The target was an arsenate reductase from Rhodobacterales: MKIYGLKNCDTCRKALKSMEGSLMVDIRTDGMPEGLLEQAYAQFGSKLLNTRSTTWRGLSEEERGGEPLALLRAHPALMKRPLIERDGELFLGWDQNTRAALGVS

The starting binder was a 120-residue nanobody: DVQLVESGGGLVQPGGSLRLSCAASGDVTDFDAMGWYRQAPGKQRELVATIFDEGRTKYADSVKGRFTISRDNAKNTVYLQMNSLRPEDTAVYYCNAKVDWSPETILDYWGQGTLVTVSS

Co-folded model of the target and the binder:
């Protein structure tokens, strides 16, 4: 089970602590496996974009209007986190629904 | 806990140059952005320059072409090279660092400031 996120992200740390035996992958330093970003975008669409992020707020109006997948490739920190992979299945975020789906209180 | 310590301020003549440094220390080192703000007496604090974790930069219109922000990730330090300085650049310059801590919260860290005076 892998948790894709950032070291400074509190929800990523909570997920890591809650899921014993999981591994955190820092997307800024370690990157993501080939094709995983595309798979996540196919499943989650625009929900994958973190429009509240510092990176998003730093984009121009022109840049924000660009293709979402291209933006995510150029700016990994735009990906909503954590992205959790378990047995080939993807989960996004660390809200109550995600925790319940993963069997975590 | 994060501490930001600015240095490099001082008195300089118009047309001169200064380089500001901001060293970050503490528990957090991988900031989503670092930058410089300035505040002249009686004015609101304004953005000068930002550098994002992927290296992209943004500048206030008033400093474009004169100021350059850069970062040394190994030293967790951000720099502001200020060239062609003008009296209106006189201000206290503050280092800022941002962390996207949660979906609802961006944490801002501020230094204590370093004074830049541009005068004949």
């Amino acid at each position: 089970m892998k948790i894709y996120g950032l070291k400074n992200c509190d929800t990523c740390r909570k997920a890591l602590k809650s899921m014993e035996g999981s591994l955190m992958v820092d997307i800024r330093t370690d990157g993501m496996p080939e094709g995983l970003l595309e798979q996540a975008y196919a499943q989650f669409g625009s929900k994958l974009l973190n429009t509240r992020s510092t990176t998003w707020r730093g984009l121009s109006e022109e840049e924000r209007g660009g293709e979402p997948l291209a933006l995510l490739r150029a700016h990994p920190a735009l990906m909503k986190r954590p992205l959790i992979e378990r047995d080939g299945e993807l989960f996004l975020g660390w809200d109550q629904n995600t925790r319940a789906a993963l069997g975590v209180s | 806990d994060v501490q930001l310590v600015e240095s490099g301020g001082g008195l300089v003549q118009p047309g001169g140059s200064l380089r500001l440094s901001c060293a970050a220390s503490g528990d957090v080192t991988d900031f989503d952005a670092m930058g410089w703000y300035r505040q002249a007496p009686g004015k609101q604090r304004e953005l000068v320059a930002t550098i994002f974790d992927e290296g992209r930069t943004k500048y206030a219109d008033s400093v474009k072409g004169r100021f350059t922000i850069s970062r040394d990730n190994a030293k967790n330090t951000v720099y502001l090279q200020m060239n062609s300085l003008r009296p209106e650049d006189t201000a206290v310059y503050y280092c800022n660092a941002k962390v996207d801590w949660s979906p609802e919260t961006i944490l801002d860290y501020w230094g204590q400031g370093t004074l830049v005076t541009v005068s004949s």

The site on the target was rich in positive charge, with Lys7, Arg28, Arg52, Arg57 and Arg81 alongside the polar Asn8, Ser53 and Thr54 and the acidic Asp10. All three of the nanobody's binding loops, CDR1 to CDR3, reached it. Residues are numbered sequentially along each chain, not by an antibody scheme. All structures and binding effects here were computed, and none was measured.

## Round 1: Asp53Gln, Lys98Ala, Ser102Asp

Together, Asp53Gln, Lys98Ala and Ser102Asp scored above the starting design and were carried forward. In CDR2, Gln53 still lay against target Arg28 but gave up the salt bridge. In CDR3, Ala98 largely withdrew from target Thr54, while Asp102 gained a backbone hydrogen bond to target Arg81. Removing a lysine may have suited this positive surface, but no mutation could be credited alone.

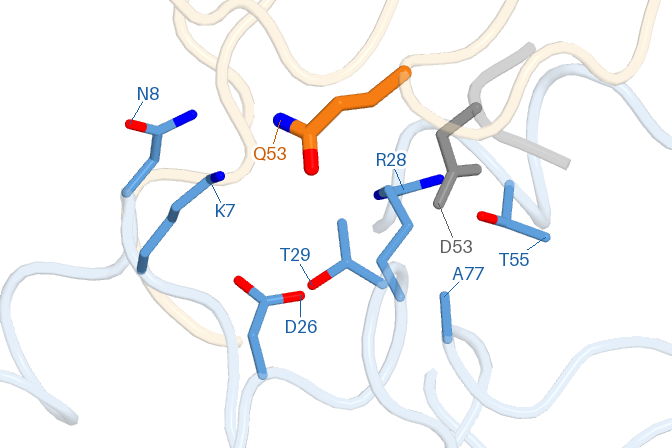
Asp53Gln near target Arg28 and Thr29, with the old side chain gray, the new one orange and target residues blue. Throughout, dashed lines are the polar contacts of just the one model drawn; the text follows the consensus of the predictions, so the two can differ.

## Round 2: Asp32Glu, Asp100Gln, Pro103Asp

Predicted affinity was far lower with Asp32Glu, Asp100Gln and Pro103Asp than for the best design so far. Binder Asp32 and Asp100 had both formed salt bridges with target Arg28, and Pro103 had rested on target Arg81. The variant could not be placed reliably, so the cause remained unresolved.

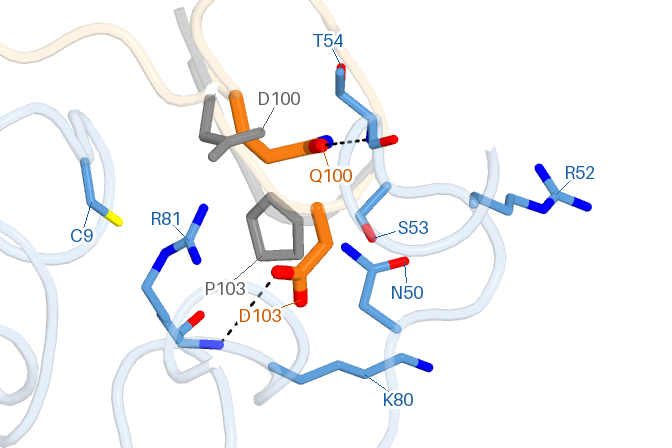
Asp100Gln and Pro103Asp with target Ser53, Thr54 and Arg81.

## Round 3: Asp100Val

Asp100Val alone was predicted to weaken binding greatly. Besides pairing with target Arg28, this CDR3 aspartate had fitted against target Leu6 and Ser53 and hydrogen-bonded to target Thr54 and Arg81. No dependable complex emerged, plausibly because valine's side chain offers neither charge nor hydrogen bonds.

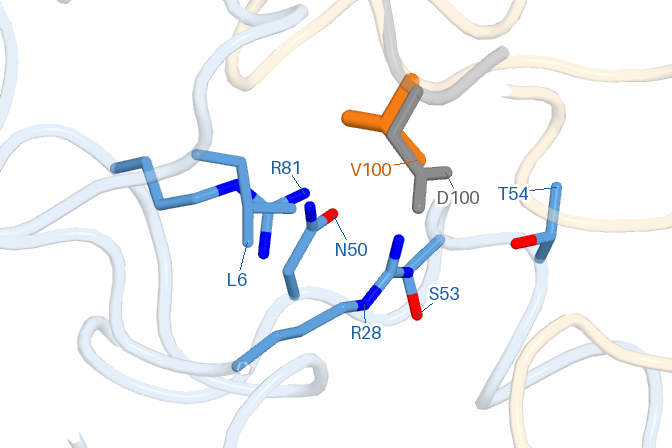
Asp100Val among target Leu6, Arg28, Thr54 and Arg81.

## Round 4: Ala33Trp, Asn96Arg

The pair Ala33Trp and Asn96Arg scored far below the best design so far. Ala33 in CDR1 had sat against target Thr54, and Asn96 in CDR3 had grazed target Arg57. The new arrangement was uncertain, but tryptophan may have crowded the threonine, or the two arginines may have repelled each other.

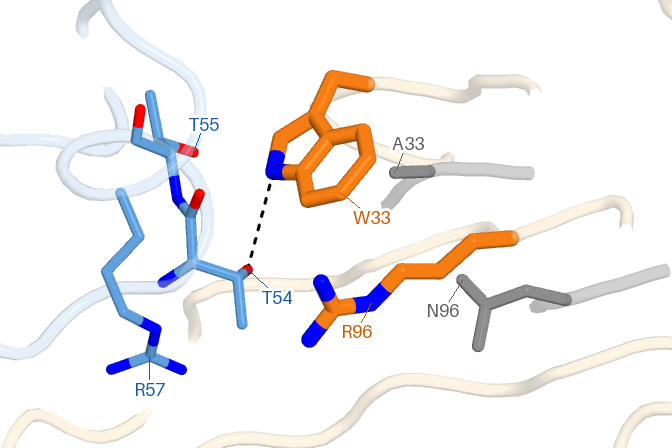
Ala33Trp and Asn96Arg beside target Thr54, Thr55 and Arg57.

## Round 5: Asp100Gly

Asp100Gly was expected to hurt binding severely. Glycine removed the side chain that had engaged target Arg28 and Thr54, and left no trustworthy structure. Since it adds no bulk, crowding could not readily explain both this result and valine's; the missing carboxylate could.

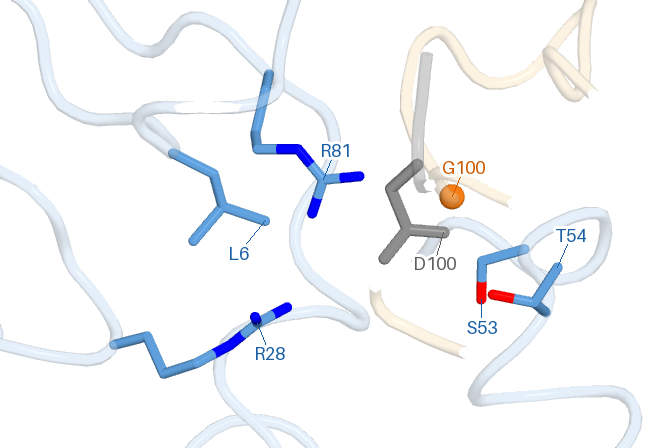
Asp100Gly with target Arg28, Ser53 and Thr54.

## Round 6: Glu104Asp, Ile106Tyr

With Glu104Asp and Ile106Tyr in CDR3, predicted affinity was much lower. Glu104 had formed a salt bridge with target Arg52, while Ile106 had nestled against target Arg52, Ser53, Thr54 and Arg57. A shorter acid might not reach, and an aromatic ring might not fit, but the model was too uncertain to tell.

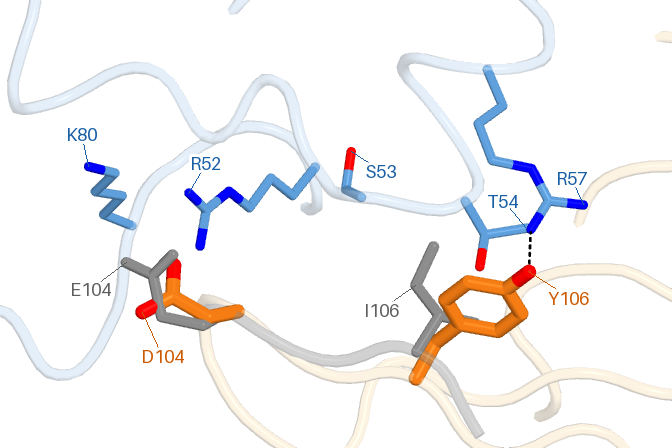
Glu104Asp and Ile106Tyr near target Arg52, Thr54 and Arg57.

## Round 7: Asp102Glu

Asp102Glu scored below the best design so far. The longer CDR3 residue kept its backbone hydrogen bond to target Arg81 and added a hydrogen bond to target Thr11, but brought its negative charge close to target Asp10. That repulsion may have outweighed the gains, which included a salt bridge from binder Glu104 to target Lys80.

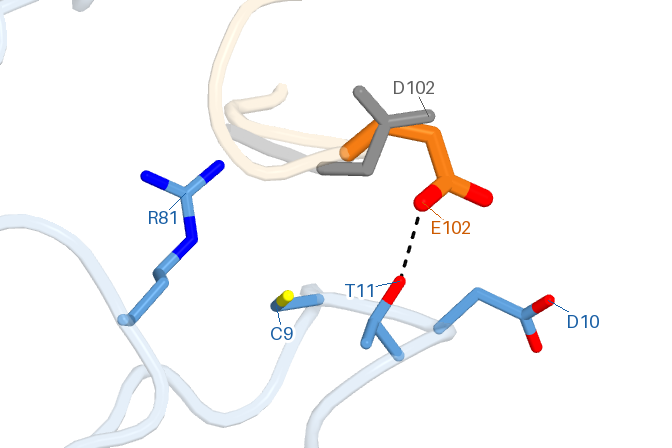
Asp102Glu beside target Asp10, Thr11 and Arg81.

## Round 8: Asp30Thr, Phe31Val, Asp100Ser

Combining Asp30Thr, Phe31Val and Asp100Ser was predicted to weaken binding sharply. In CDR1, Asp30 had paired with target Lys7, while Phe31 had only brushed target Asn8. The new contacts could not be established. Losing binder Asp100 was a likely contributor, given the single mutations there, although serine was not tested alone.

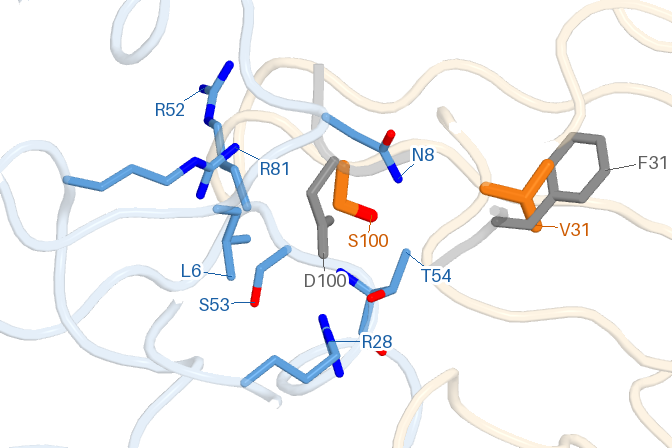
Asp100Ser and Phe31Val, laid onto the earlier design's pose, with target Asn8, Arg28 and Thr54.

## Round 9: Val99Asn

Val99Asn gave a far lower predicted affinity. This CDR3 valine had lain against target Asn8, and the variant had no reliable placement. That contact hardly explained so large an effect; perhaps a nonpolar side chain also helped shape the loop beside binder Asp100.

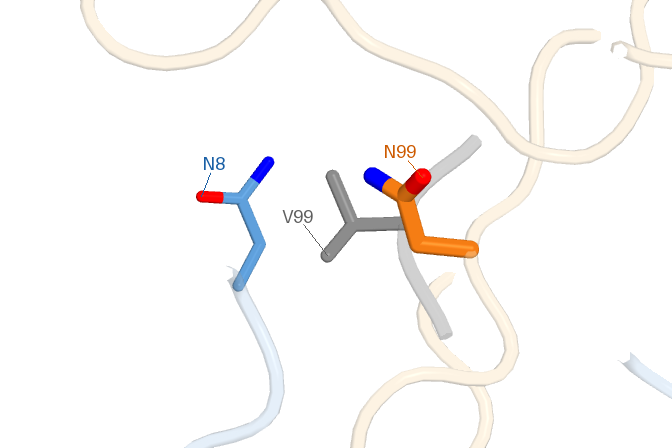
Val99Asn next to target Asn8.

## Round 10: Asp30His

Asp30His was expected to hurt binding. The CDR1 backbone still hydrogen-bonded to target Asn8, but the packing and salt bridge with target Lys7 disappeared, as did contacts from binder Val99 to target Asn8 and binder Ile106 to target Arg57. A mostly neutral histidine was probably a poorer partner for lysine.

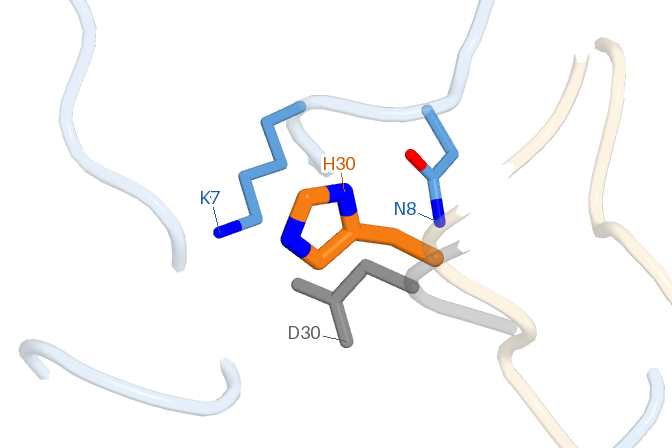
Asp30His with target Lys7 and Asn8.

## Round 11: Trp101Gly

Predicted affinity was lower after Trp101Gly. The CDR3 tryptophan had leaned on target Asp10 and shared a backbone-to-backbone hydrogen bond with it. Glycine kept neither interaction, suggesting that the large side chain had also helped hold the backbone in place.

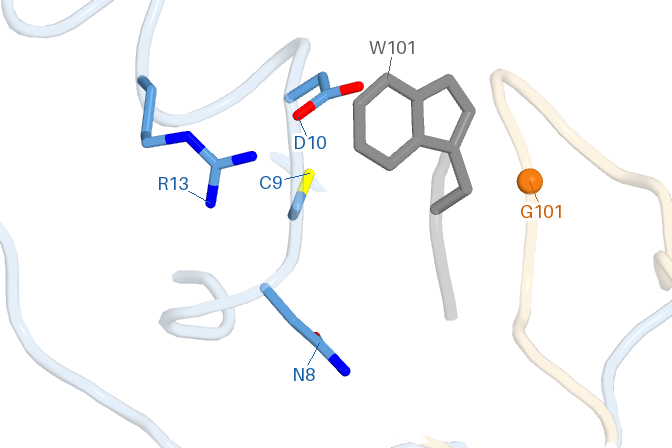
Trp101Gly near target Cys9, Asp10 and Arg13.

## Round 12: Phe52Asn, Glu104Leu

A variant carrying Phe52Asn and Glu104Leu scored below the best design so far. In CDR2, Asn52 lost the ring's contacts with target Thr54 and Thr55. Leu104 touched target Arg52 but could not form a salt bridge. Either loss might have mattered, and a new salt bridge from binder Arg56 to target Glu63 apparently did not compensate.

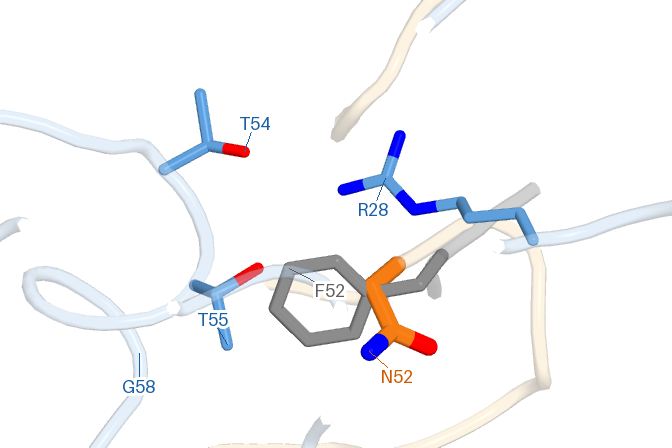
Phe52Asn beside target Thr54, Thr55 and Gly58.

## Round 13: Val99Ile, Asp102Leu

Val99Ile with Asp102Leu was predicted to weaken binding greatly. The original CDR3 residues had contacted target Asn8 and Arg81, respectively, and their replacements could not be located with confidence. Exchanging an acid for leucine near an arginine was the larger chemical change, but this round did not separate the two.

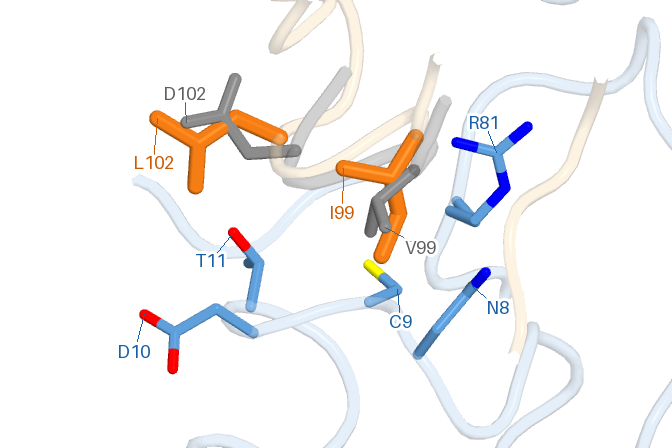
Val99Ile and Asp102Leu with target Asn8, Asp10 and Arg81.

## Round 14: Glu54Ala, Pro103Ser, Ile106Val

Glu54Ala, Pro103Ser and Ile106Val together scored far below the best design so far. Ala54 in CDR2 lost a salt bridge to target Arg28, and the smaller Val106 no longer reached target Arg52 or Arg57. Ser103 hydrogen-bonded to the backbone of target Arg81, but binder Asp100 lost its own salt bridge to target Arg28. Depriving that arginine of acidic partners may have been costly.

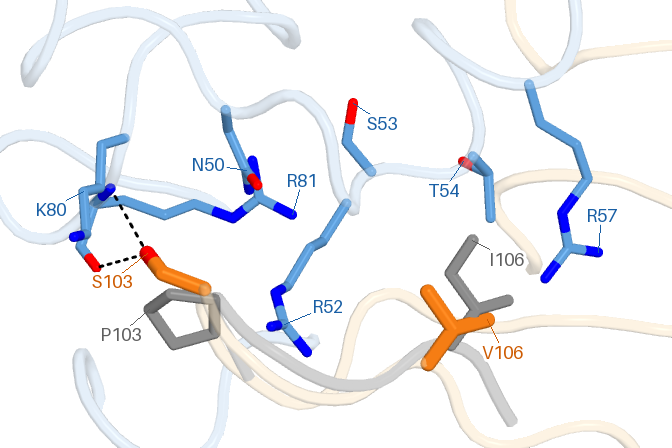
Pro103Ser and Ile106Val among target Arg52, Arg57, Lys80 and Arg81.

## Round 15: Thr29Val, Val99Ile

Thr29Val and Val99Ile were predicted to strengthen binding, and both were kept. Position 29 in CDR1 made no lasting contact before or after, and Ile99 met target Asn8 as valine had, so local contacts did not explain the gain. Elsewhere, binder Tyr37 gained a hydrogen bond to target Arg57, and binder Leu47 met target Gly58. Isoleucine's acceptance here pointed to Asp102Leu as the likelier problem in round 13.

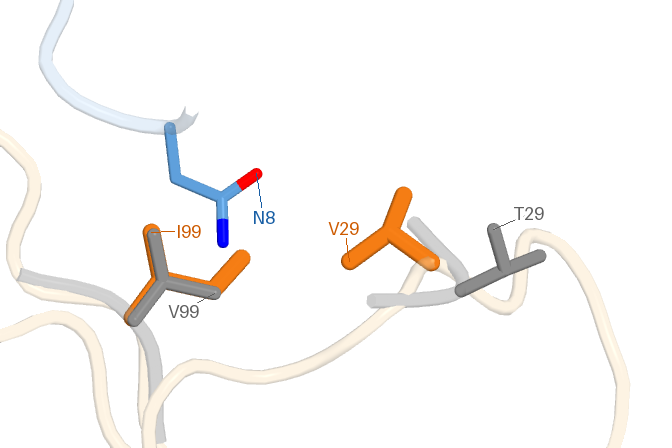
Thr29Val and Val99Ile with target Asn8.

## Round 16: Arg56Ile

Predicted affinity was higher with Arg56Ile, which joined the best design so far. The CDR2 arginine had hydrogen-bonded to the backbone of target Ala74 and rested on target His75, whereas isoleucine only skimmed that histidine. The contacts did not account for the improvement, though less positive charge facing a basic site may have helped.

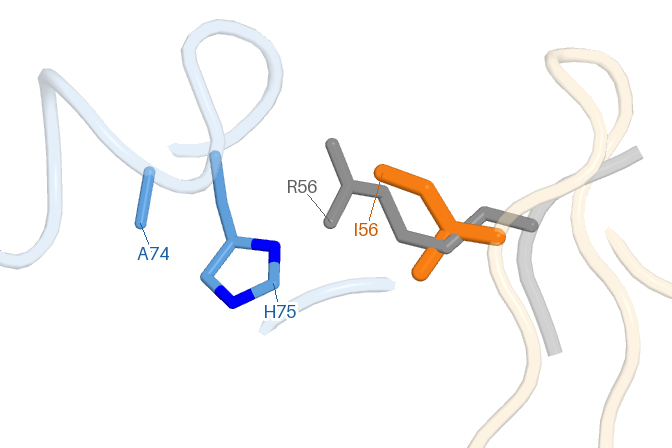
Arg56Ile near target Ala74 and His75.

## Round 17: Val29Ala, Lys58Asn

Val29Ala plus Lys58Asn was expected to hurt binding and was not kept. Ala29 lost only a glancing contact with target Asn8. In CDR2, Asn58 gained a hydrogen bond to the backbone of target Gly58 but lost lysine's salt bridge to target Glu63, possibly a poor exchange.

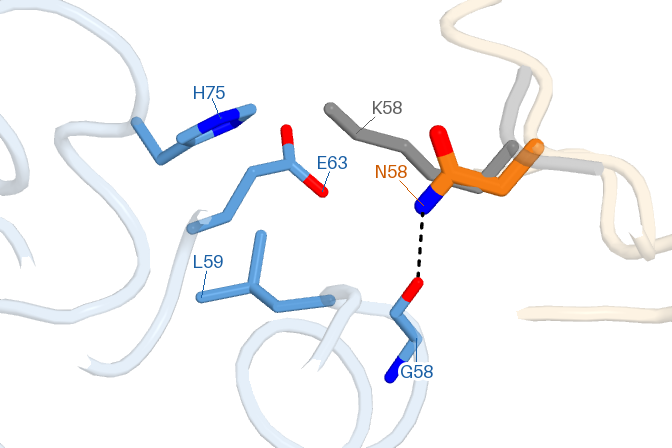
Lys58Asn beside target Gly58 and Glu63.

## What the target wanted

The overall best design came from round 16 and scored far above the start, with a confidently predicted interface. It carried Thr29Val, Asp53Gln, Arg56Ile, Lys98Ala, Val99Ile and Ser102Asp.

Its sequence was: DVQLVESGGGLVQPGGSLRLSCAASGDVVDFDAMGWYRQAPGKQRELVATIFQEGITKYADSVKGRFTISRDNAKNTVYLQMNSLRPEDTAVYYCNAAIDWDPETILDYWGQGTLVTVSS

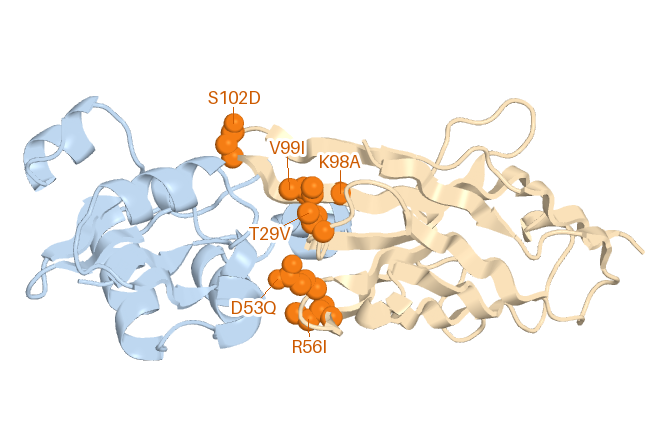
The final complex, with the target pale blue, the binder pale orange and side chains that differ from the start as orange spheres.

The predictions favored well-placed acids on the binder. The clearest case was Asp100, facing target Arg28 and Thr54, where every variant with a replacement fared far worse. Asp30 was preferred to histidine opposite target Lys7, and Asp102 to the longer glutamate near target Asp10. Binder Asp32 and Glu54 also paired with target Arg28, although they were changed only in combinations.

Around these charges, the predictions favored a branched nonpolar residue at binder position 99 and tryptophan at 101. Combined mutations gave weaker support for a small residue at 33, an aromatic ring at 52 and isoleucine at 106. Positive charge appeared useful where it had a partner, as binder Lys58 did in target Glu63, while isoleucine was preferred to arginine at binder position 56. The changes to avoid were removing the acids that met the target's basic residues, extending an acid toward target Asp10 and, more tentatively, adding bulk against target Thr54.